Side-chain replacements in an antibody Fv directed at a nitrate ABC transporter ATPase

An arginine at the end of a helix is the most distinctive residue of this site on the nitrate ABC transporter ATPase from Coriobacteriia, offering both a charged tip and a long aliphatic stem. The site also includes acidic helical residues and a loop bearing proline and phenylalanine.

The target sequence is: MTKCMRDVVLEDPMFGEFLVDKGFPFSVENPITELVTFEDVVQMRRLDKDAFLAEYDAYRSNGGRLAEGAGSR

The starting antibody Fv is: VH: EVQLVQSGAEVKKPGASVKVSCKASGYTFTDYRMHWVRQAPGQGLEWIGGINLRRLRGFYRRKFQGRVTMTADTSTSTVYMELSSLRSEDTAVYYCARLDLELQAFDYWGQGTLVTVSS VL: DVQVTQSPSSLSASVGDRVTITCRSSESNKEYPGFIVYSWYLHKPGKAPQLLIYETSNRASGVPDRFSGSGSGTDFTLTISSLQPEDFATYYCQQLYFVISTFGQGTKVEIK

Backbone model:
């Protein structure tokens, strides 16, 4: 069963911070977080899922901060 | 070939409920969201809400919150929209429409179901 | 709440005319950085709406090249370069924010 973005962010708050730092409107206060799944976002924004999650792995390793220049994508 | 086939016209009295069906064929039913849009006589298109068919979760325009419920039967590839506490201003043609997330648009529509609310 | 306003509400035109319909939303790109898309639909009485243009400027499958879309920010345009008899209809723009939809009020294109 695919979780909504609100549940994803609540289960992994650092991923939520990553998404906000990448410019996505996925805070727990935003109603859209209950309406879409990560799969929906990947399709709508045509994300390279593996590359996006690799950026998140780097973000975690960098103390919860985007690598310099990475946020421009 | 993608087809959305809706149930037939309904005549209802104020205060009643109506349940309109939309049977999908020609694609993997749960891969797409289904939305509902209506048009009252002399008016434009009005979005009502949609349903995620993997999560079976409806989301509704605030105007309809509390009066509309969207459900689905995945075994028959059928979506239902139920509108309760009907008023005369709910007289409209109701359309189901498939949301294509890659196009980010409604690419296929049902033929429409006329719902008439009169005393 | 988002408001989507089309202009004009109606127009009269002859076959062969160039027709331009505008769509304006009450919100700017800066508040929603790239999360909002626009599309255009054709609707004739007794028929289902038909998708014409998605993502501002892409023609849907089977849509003639006399239909084109353009725009950015909160201002969008549908153009019919040479109106044909089958083009007399009502046209709707639609804003989509992820899965939340808002239609313009429609523009009726009638025979002059």
């Amino acid at each position: 069963m695919t979780k909504c973005m609100r549940d994803v962010v609540l289960e992994d708050p650092m991923f939520g911070e990553f998404l906000v730092d990448k410019g996505f409107p996925f805070s727990v206060e935003n109603p859209i977080t209950e309406l879409v799944t990560f799969e929906d976002v990947v399709q709508m924004r045509r994300l390279d899922k593996d590359a996006f999650l690799a950026e998140y792995d780097a973000y975690r390793s960098n103390g919860g901060r985007l690598a310099e220049g990475a946020g421009s994508r | 070939e993608v087809q959305l086939v809706q149930s037939g016209a309904e005549v209802k009295k104020p205060g009643a409920s109506v349940k309109v069906s939309c049977k999908a064929s020609g694609y993997t039913f749960t891969d797409y969201r289904m939305h509902w849009v209506r048009q009252a006589p002399g008016q434009g298109l009005e979005w009502i809400g949609g349903i995620n068919l993997r999560r079976l979760r409806g989301f509704y325009r605030r105007k309809f919150q509390g009066r509309v419920t969207m459900t689905a039967d995945t075994s028959t590839s059928t979506v239902y929209m139920e509108l309760s506490s009907l008023r005369s201003e709910d007289t409209a043609v109701y359309y189901c429409a498939r949301l294509d997330l890659e196009l980010q648009a409604f690419d296929y529509w049902g033929q429409g179901t006329l719902v008439t609310v009169s005393s | 709440d988002v408001q989507v306003t089309q202009s004009p509400s109606s127009l009269s035109a002859s076959v062969g005319d160039r027709v331009t319909i505008t769509c304006r939303s009450s919100e700017s790109n800066k508040e929603y950085p790239g999360f909002i898309v626009y599309s255009w639909y054709l609707h004739k009485p007794g028929k289902a709406p038909q998708l014409l243009i998605y993502e501002t400027s892409n023609r849907a499958s089977g849509v003639p090249d006399r239909f084109s879309g353009s725009g950015s920010g909160t201002d969008f345009t549908l153009t019919i370069s040479s109106l044909q008899p089958e083009d007399f209809a009502t046209y709707y723009c639609q804003q989509l924010y992820f899965v939340i939809s808002t239609f313009g009020q429609g523009t009726k294109v009638e025979i002059k």

All structures and effects described here are predicted by modelling, and none has been tested by experiment. Binder residues are marked HC for the heavy chain or LC for the light chain, and unmarked residues belong to the target. Numbering runs sequentially along each chain. Each design is made from, and compared with, the best one so far, called the incumbent.

The sequence containing LC F35T is predicted to bind as tightly as the starting Fv, which remains the incumbent. In CDR-L1, the phenylalanine lies against F24, P25 and R45, whereas threonine only grazes R45. The contacts do not explain why this loss is tolerated.

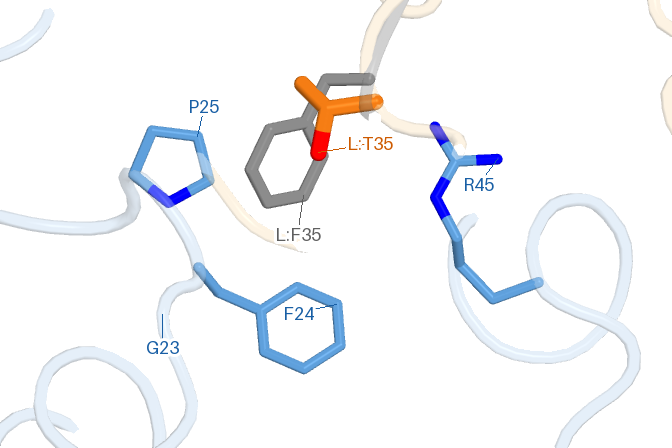
LC F35T near F24, P25 and R45, with the old side chain in gray, the new one in orange and target residues in blue. These views use one predicted model apiece and draw its polar contacts as dashes; the description keeps to bonds found in a majority of the models.

The computed affinity conferred by LC Y97V, in CDR-L3, roughly equals that of the incumbent. Tyrosine and valine both merely brush I32, so the ring appears to contribute little here. A new backbone hydrogen bond from LC P33 to R45 and wider packing by LC F35 bring no net advantage, and the replacement is dropped.

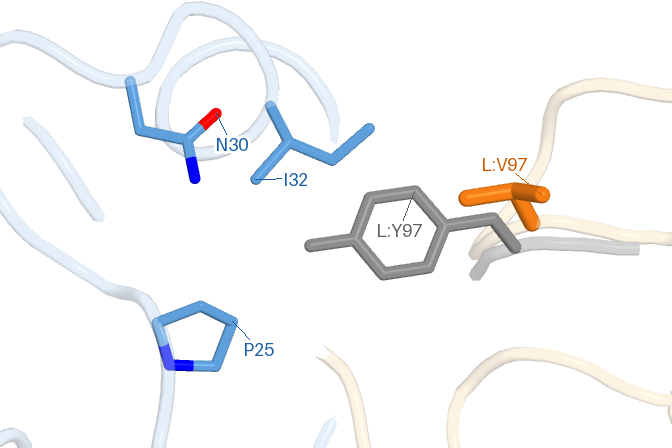
LC Y97V with target residues P25, N30 and I32.

The binder with LC Y97L should bind about as avidly as the incumbent. Leucine gives up even the marginal contact with I32, again suggesting that this position bears little load in the starting Fv. Tyrosine stays.

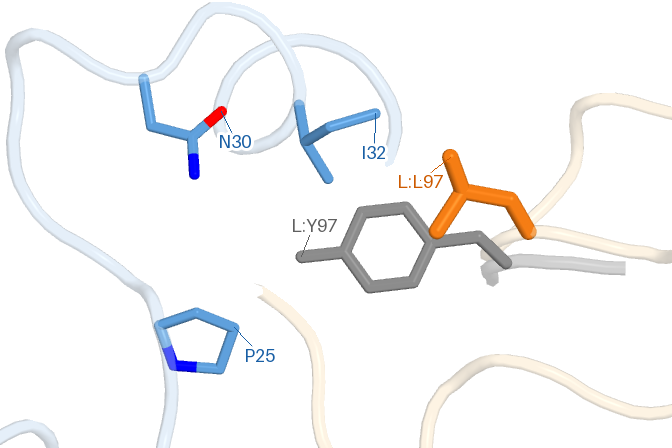
LC Y97L alongside P25, N30 and I32.

Under the LC V99M variant, interaction with the target is expected to be essentially unaffected. Valine skims L35 and V36, while the longer methionine settles against V36 and D40. HC R33 meanwhile loses its hydrogen bond to the L35 backbone, which may cancel the gain. Valine is retained.

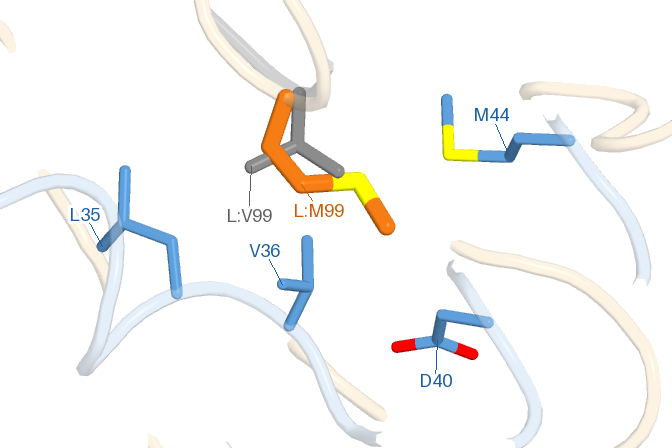
LC V99M with L35, V36, D40 and M44.

The sequence containing LC F98Y is predicted to bind more tightly and becomes the incumbent. This CDR-L3 phenylalanine occupies a hydrophobic patch formed by P25, F26, I32, V36 and M44. Tyrosine preserves that packing and also reaches R45. The likely benefit is that its ring still suits the nonpolar surface while its hydroxyl suits the polar edge.

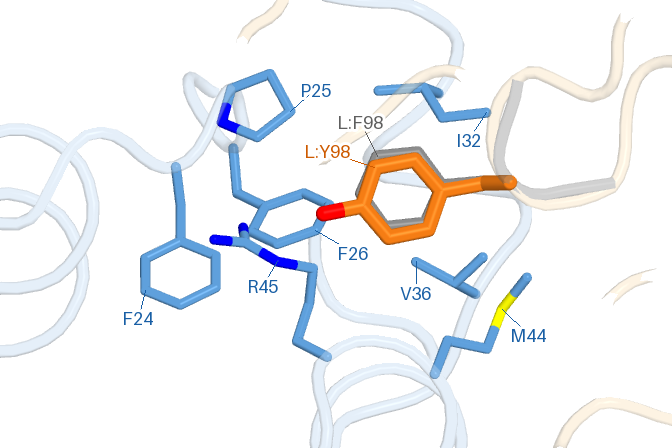
LC F98Y among P25, F26, I32, V36, M44 and R45.

The modelled affinity conferred by HC R55I, in CDR-H2, exceeds that of the incumbent, and the replacement is carried forward. Arginine rests against T2 and C4 and hydrogen-bonds to the T2 backbone, whereas isoleucine keeps only the packing with T2. The gain may therefore come from its neighbours: HC N52 now forms hydrogen bonds to D40 and the L35 backbone, and HC R57 meets E34. These apparently outweigh the further loss of the bond from HC R33 to L35 and of LC I100 contacts with I32 and L35.

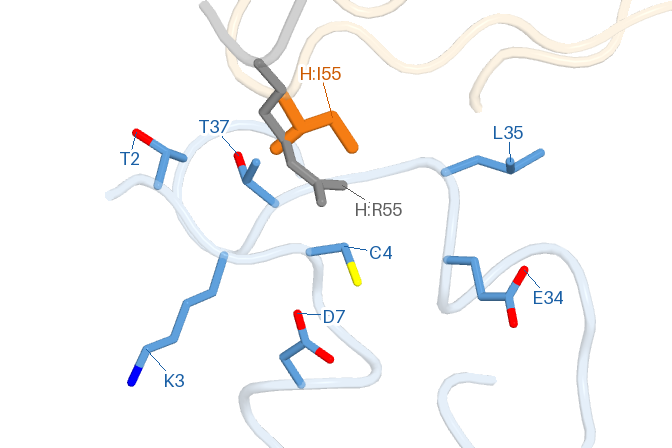
HC R55I with T2, C4, E34, L35 and T37.

The binder with HC D31E, LC Y97F and LC Y98P should bind about as avidly as the incumbent, and the set is not adopted. HC position 31 stays at the fringe of Q43, and either ring at LC 97 now lies against P25 and I32. Proline at LC 98 contacts I32 and M44 but surrenders P25, F26 and R45, including a hydrogen bond that the tyrosine makes to R45 in the incumbent. Elsewhere HC Q104 releases M44, while HC R54 gains T37 and E39 and HC E102 gains Q43. Compensation is plausible, although the individual effects cannot be separated.

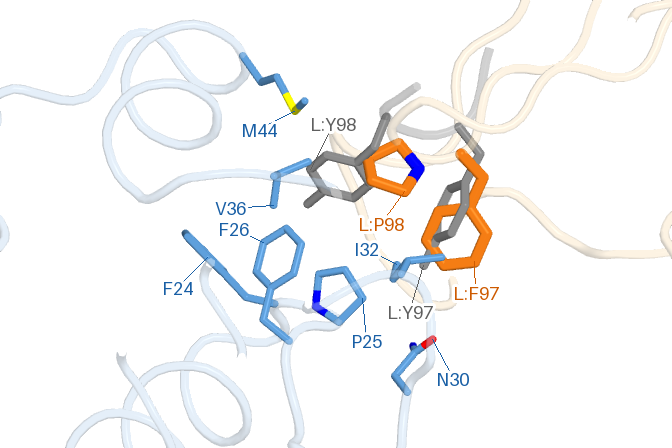
LC Y98P and LC Y97F with P25, F26, I32 and M44.

Under the LC G34E variant, interaction is predicted to be disfavoured, so the incumbent stands. The CDR-L1 glycine has no stable contact with the target. Glutamate brings a backbone hydrogen bond to R45, and LC Y32 comes against P25, but LC Y98 loses its own hydrogen bond to R45. One interpretation is that the two ways of engaging this arginine interfere with each other.

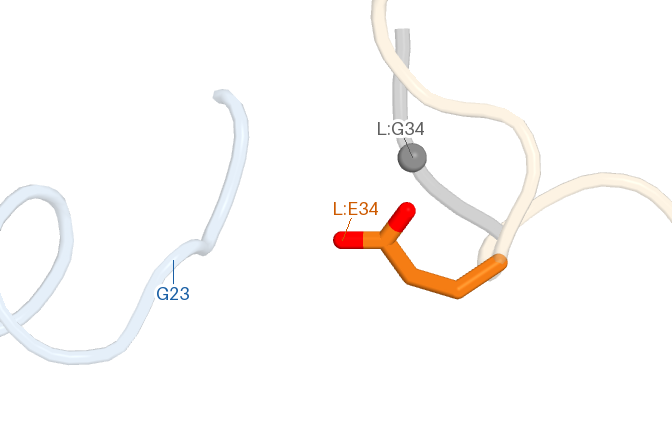
LC G34E near G23, with the old binder superimposed on the new pose.

The sequence containing LC Y97F alone is predicted to bind with much the same tightness and is set aside. Phenylalanine covers P25 and I32 just as tyrosine does, and LC Y32 gains contact with P25. The hydroxyl at LC 97 thus seems dispensable.

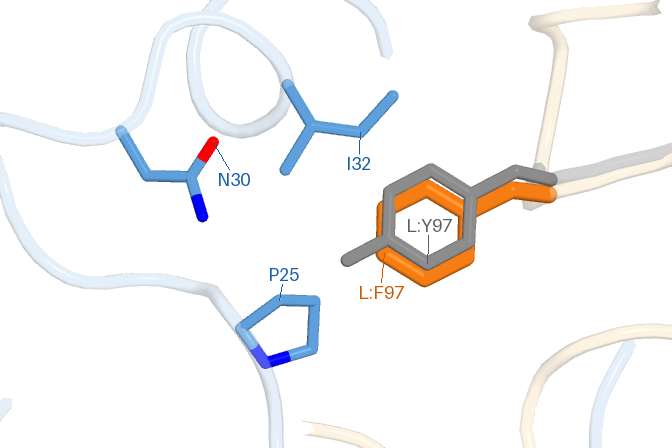
LC Y97F beside P25, N30 and I32.

The computed affinity conferred by HC R54N about matches that of the incumbent, which is kept. Arginine makes only glancing contact with T2, T37 and D40, and asparagine with M1 and T2. Despite the nearby acidic residues, the positive charge seems too loosely engaged to matter.

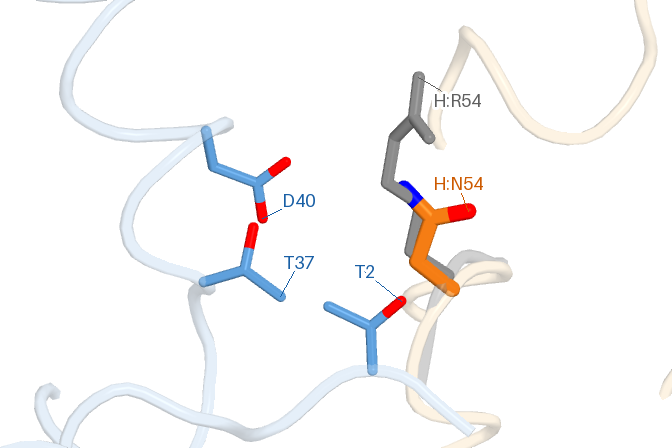
HC R54N with T2, T37 and D40.

The binder with HC I55S is expected to bind less avidly than the incumbent, and isoleucine stays. The small, polar serine scarcely reaches T2. HC N52 loses its bond to the L35 backbone, and HC R57 loses its packing and salt bridge with E34. A new salt bridge from HC R54 to E39 and renewed LC I100 packing do not appear to compensate, suggesting that isoleucine helps position the surrounding loop.

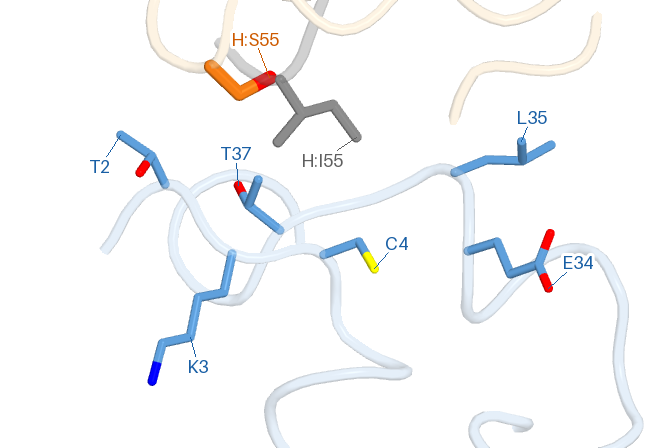
HC I55S near T2, C4, E34 and L35.

Under the HC I55D variant, the modelled interaction is disfavoured, and this design is also discarded. Aspartate forfeits the packing with T2 and finds no lasting partner. HC N52 lets go of L35 and D40, and HC R57 no longer lies against E34, although HC R33, HC E102 and LC I100 gain contacts. A short, charged side chain is probably a poor substitute for nonpolar bulk, particularly near the acidic E34.

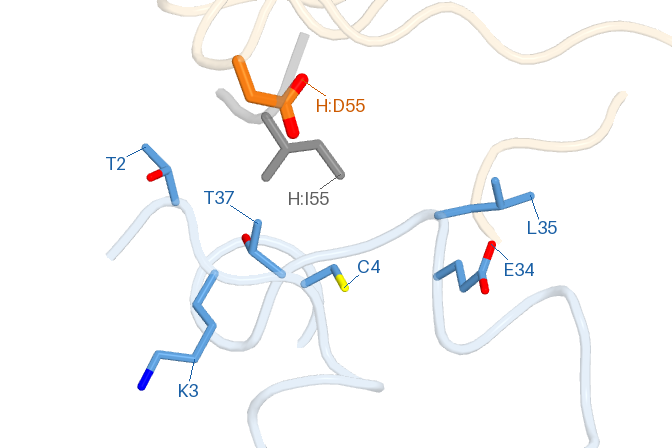
HC I55D near T2, K3, C4 and E34.

The sequence containing HC E102T, LC Y98F and LC S101P is predicted to bind more loosely and is not carried forward. Threonine at HC 102 preserves the backbone hydrogen bond to R46, and neither residue at LC 101 holds a contact with the target. Phenylalanine at LC 98 keeps P25, F26 and I32 but loses R45. HC R57 also parts from E34, and HC L101 from Q43. These losses may outweigh gains by HC R33, HC R54 and HC I55, but no single replacement can be blamed.

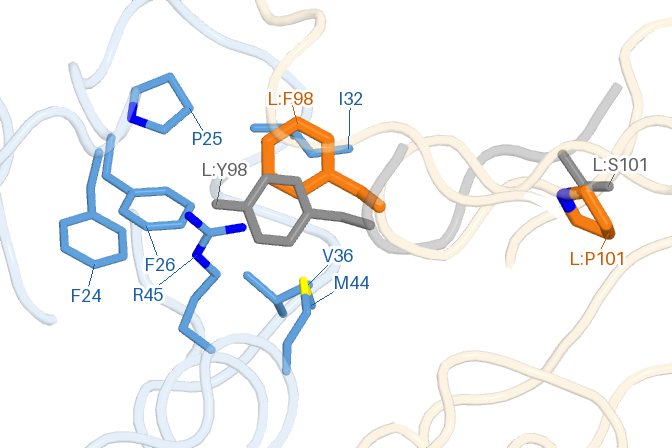
LC Y98F and LC S101P with P25, F26, I32 and R45.

The predicted affinity conferred by LC G34E, LC Y97F and LC Y98F together exceeds that of the incumbent, and this design takes its place. LC E34 makes the backbone hydrogen bond to R45 that glycine lacks, LC F97 maintains contact with P25 and I32, and LC Y32 gains P25. LC F98 relinquishes R45 but adds V36 to its contacts with P25, F26 and I32. Since LC G34E alone is unfavourable and LC Y97F alone is neutral, the effects appear to depend on context. Possibly, removing the hydroxyl at LC 98 lets CDR-L1 engage R45 without competition.

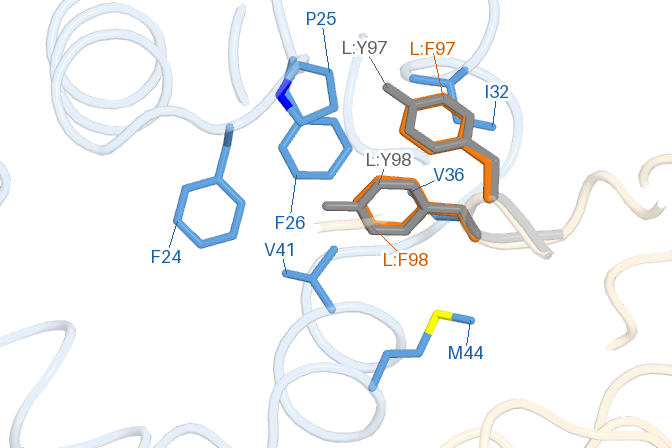
LC Y98F and LC Y97F among P25, F26, I32 and V36.

The binder with HC L101F, in CDR-H3, is expected to bind less avidly than the incumbent, so leucine is retained. Leucine fits against D40, Q43 and M44 along the helix, and phenylalanine exchanges Q43 for V36. Although LC F35 and LC F98 gain M44, HC Q104 loses its hydrogen bond to the M44 backbone and LC F97 loses P25. The larger, rigid ring may disturb the fit of neighbouring loops.

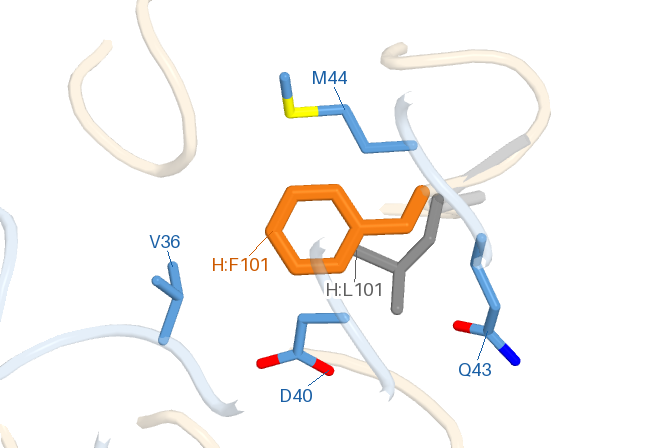
HC L101F with V36, D40, Q43 and M44.

Under the LC E34D variant, interaction is predicted to be largely unaffected, and glutamate stays. Both residues make the backbone hydrogen bond to R45, which presumably explains why shortening the acidic side chain matters little.

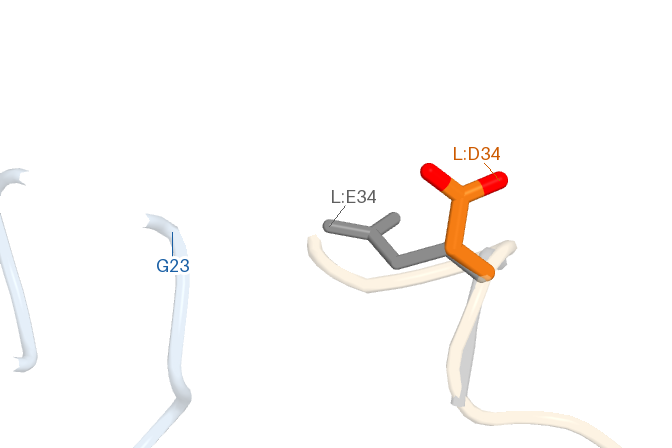
LC E34D near target residue G23.

The sequence containing HC R54N, now made from the current incumbent, is predicted to bind with about unchanged tightness and is not adopted. Arginine skirts T2, T37, E39 and D40, while asparagine just brushes T2. The position appears peripheral in this background too.

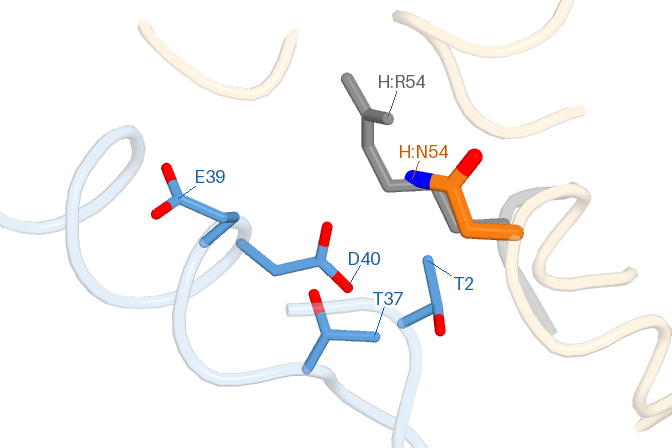
HC R54N with T2, T37, E39 and D40.

The best design overall carries HC R55I, LC G34E and LC Y97F, with LC 98 returned to its starting phenylalanine. It is predicted to bind far better than the starting Fv, and its interface is modelled with confidence.

Its sequence is: VH: EVQLVQSGAEVKKPGASVKVSCKASGYTFTDYRMHWVRQAPGQGLEWIGGINLRILRGFYRRKFQGRVTMTADTSTSTVYMELSSLRSEDTAVYYCARLDLELQAFDYWGQGTLVTVSS VL: DVQVTQSPSSLSASVGDRVTITCRSSESNKEYPEFIVYSWYLHKPGKAPQLLIYETSNRASGVPDRFSGSGSGTDFTLTISSLQPEDFATYYCQQLFFVISTFGQGTKVEIK

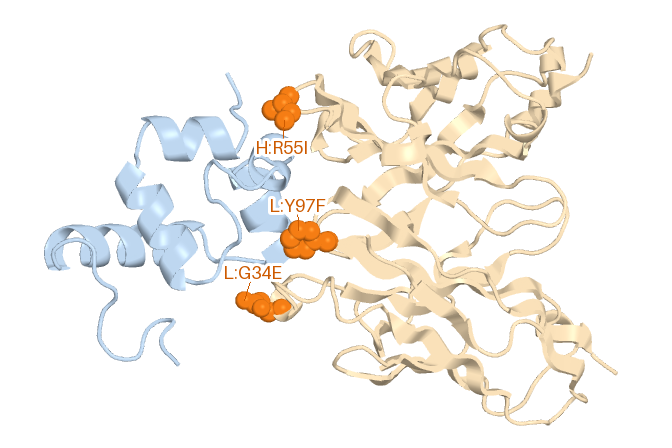
The whole final complex, with the target in pale blue, the binder in pale orange and side chains that differ from the start as orange spheres.

The predictions favour a binder that covers the target's hydrophobic patch with light-chain aromatic rings. LC F97 and LC F98 share P25 and I32, the latter extending to F26 and V36, and LC Y32 and LC F35 also adjoin P25, although not every ring appears essential. R45 is best served by a backbone hydrogen bond from LC 34, either glutamate or aspartate, in combination with phenylalanines at LC 97 and 98. When LC 34 is glycine, tyrosine is preferred to phenylalanine at LC 98.

In the heavy chain, the predictions favour aliphatic side chains of moderate size: isoleucine at HC 55 against T2 and C4, and leucine at HC 101 against D40, Q43 and M44. Around them lie salt bridges from HC R33 to D40, HC R57 to E34 and LC E55 to R46, hydrogen bonds from HC N52 and HC Q104, and nonpolar contacts from HC F59 to L35, none of which is probed by direct replacement. HC 54 tolerates the loss of its charge. The choices to avoid are arginine, serine or aspartate at HC 55, phenylalanine at HC 101, and glutamate at LC 34 while LC 97 and 98 are both tyrosine.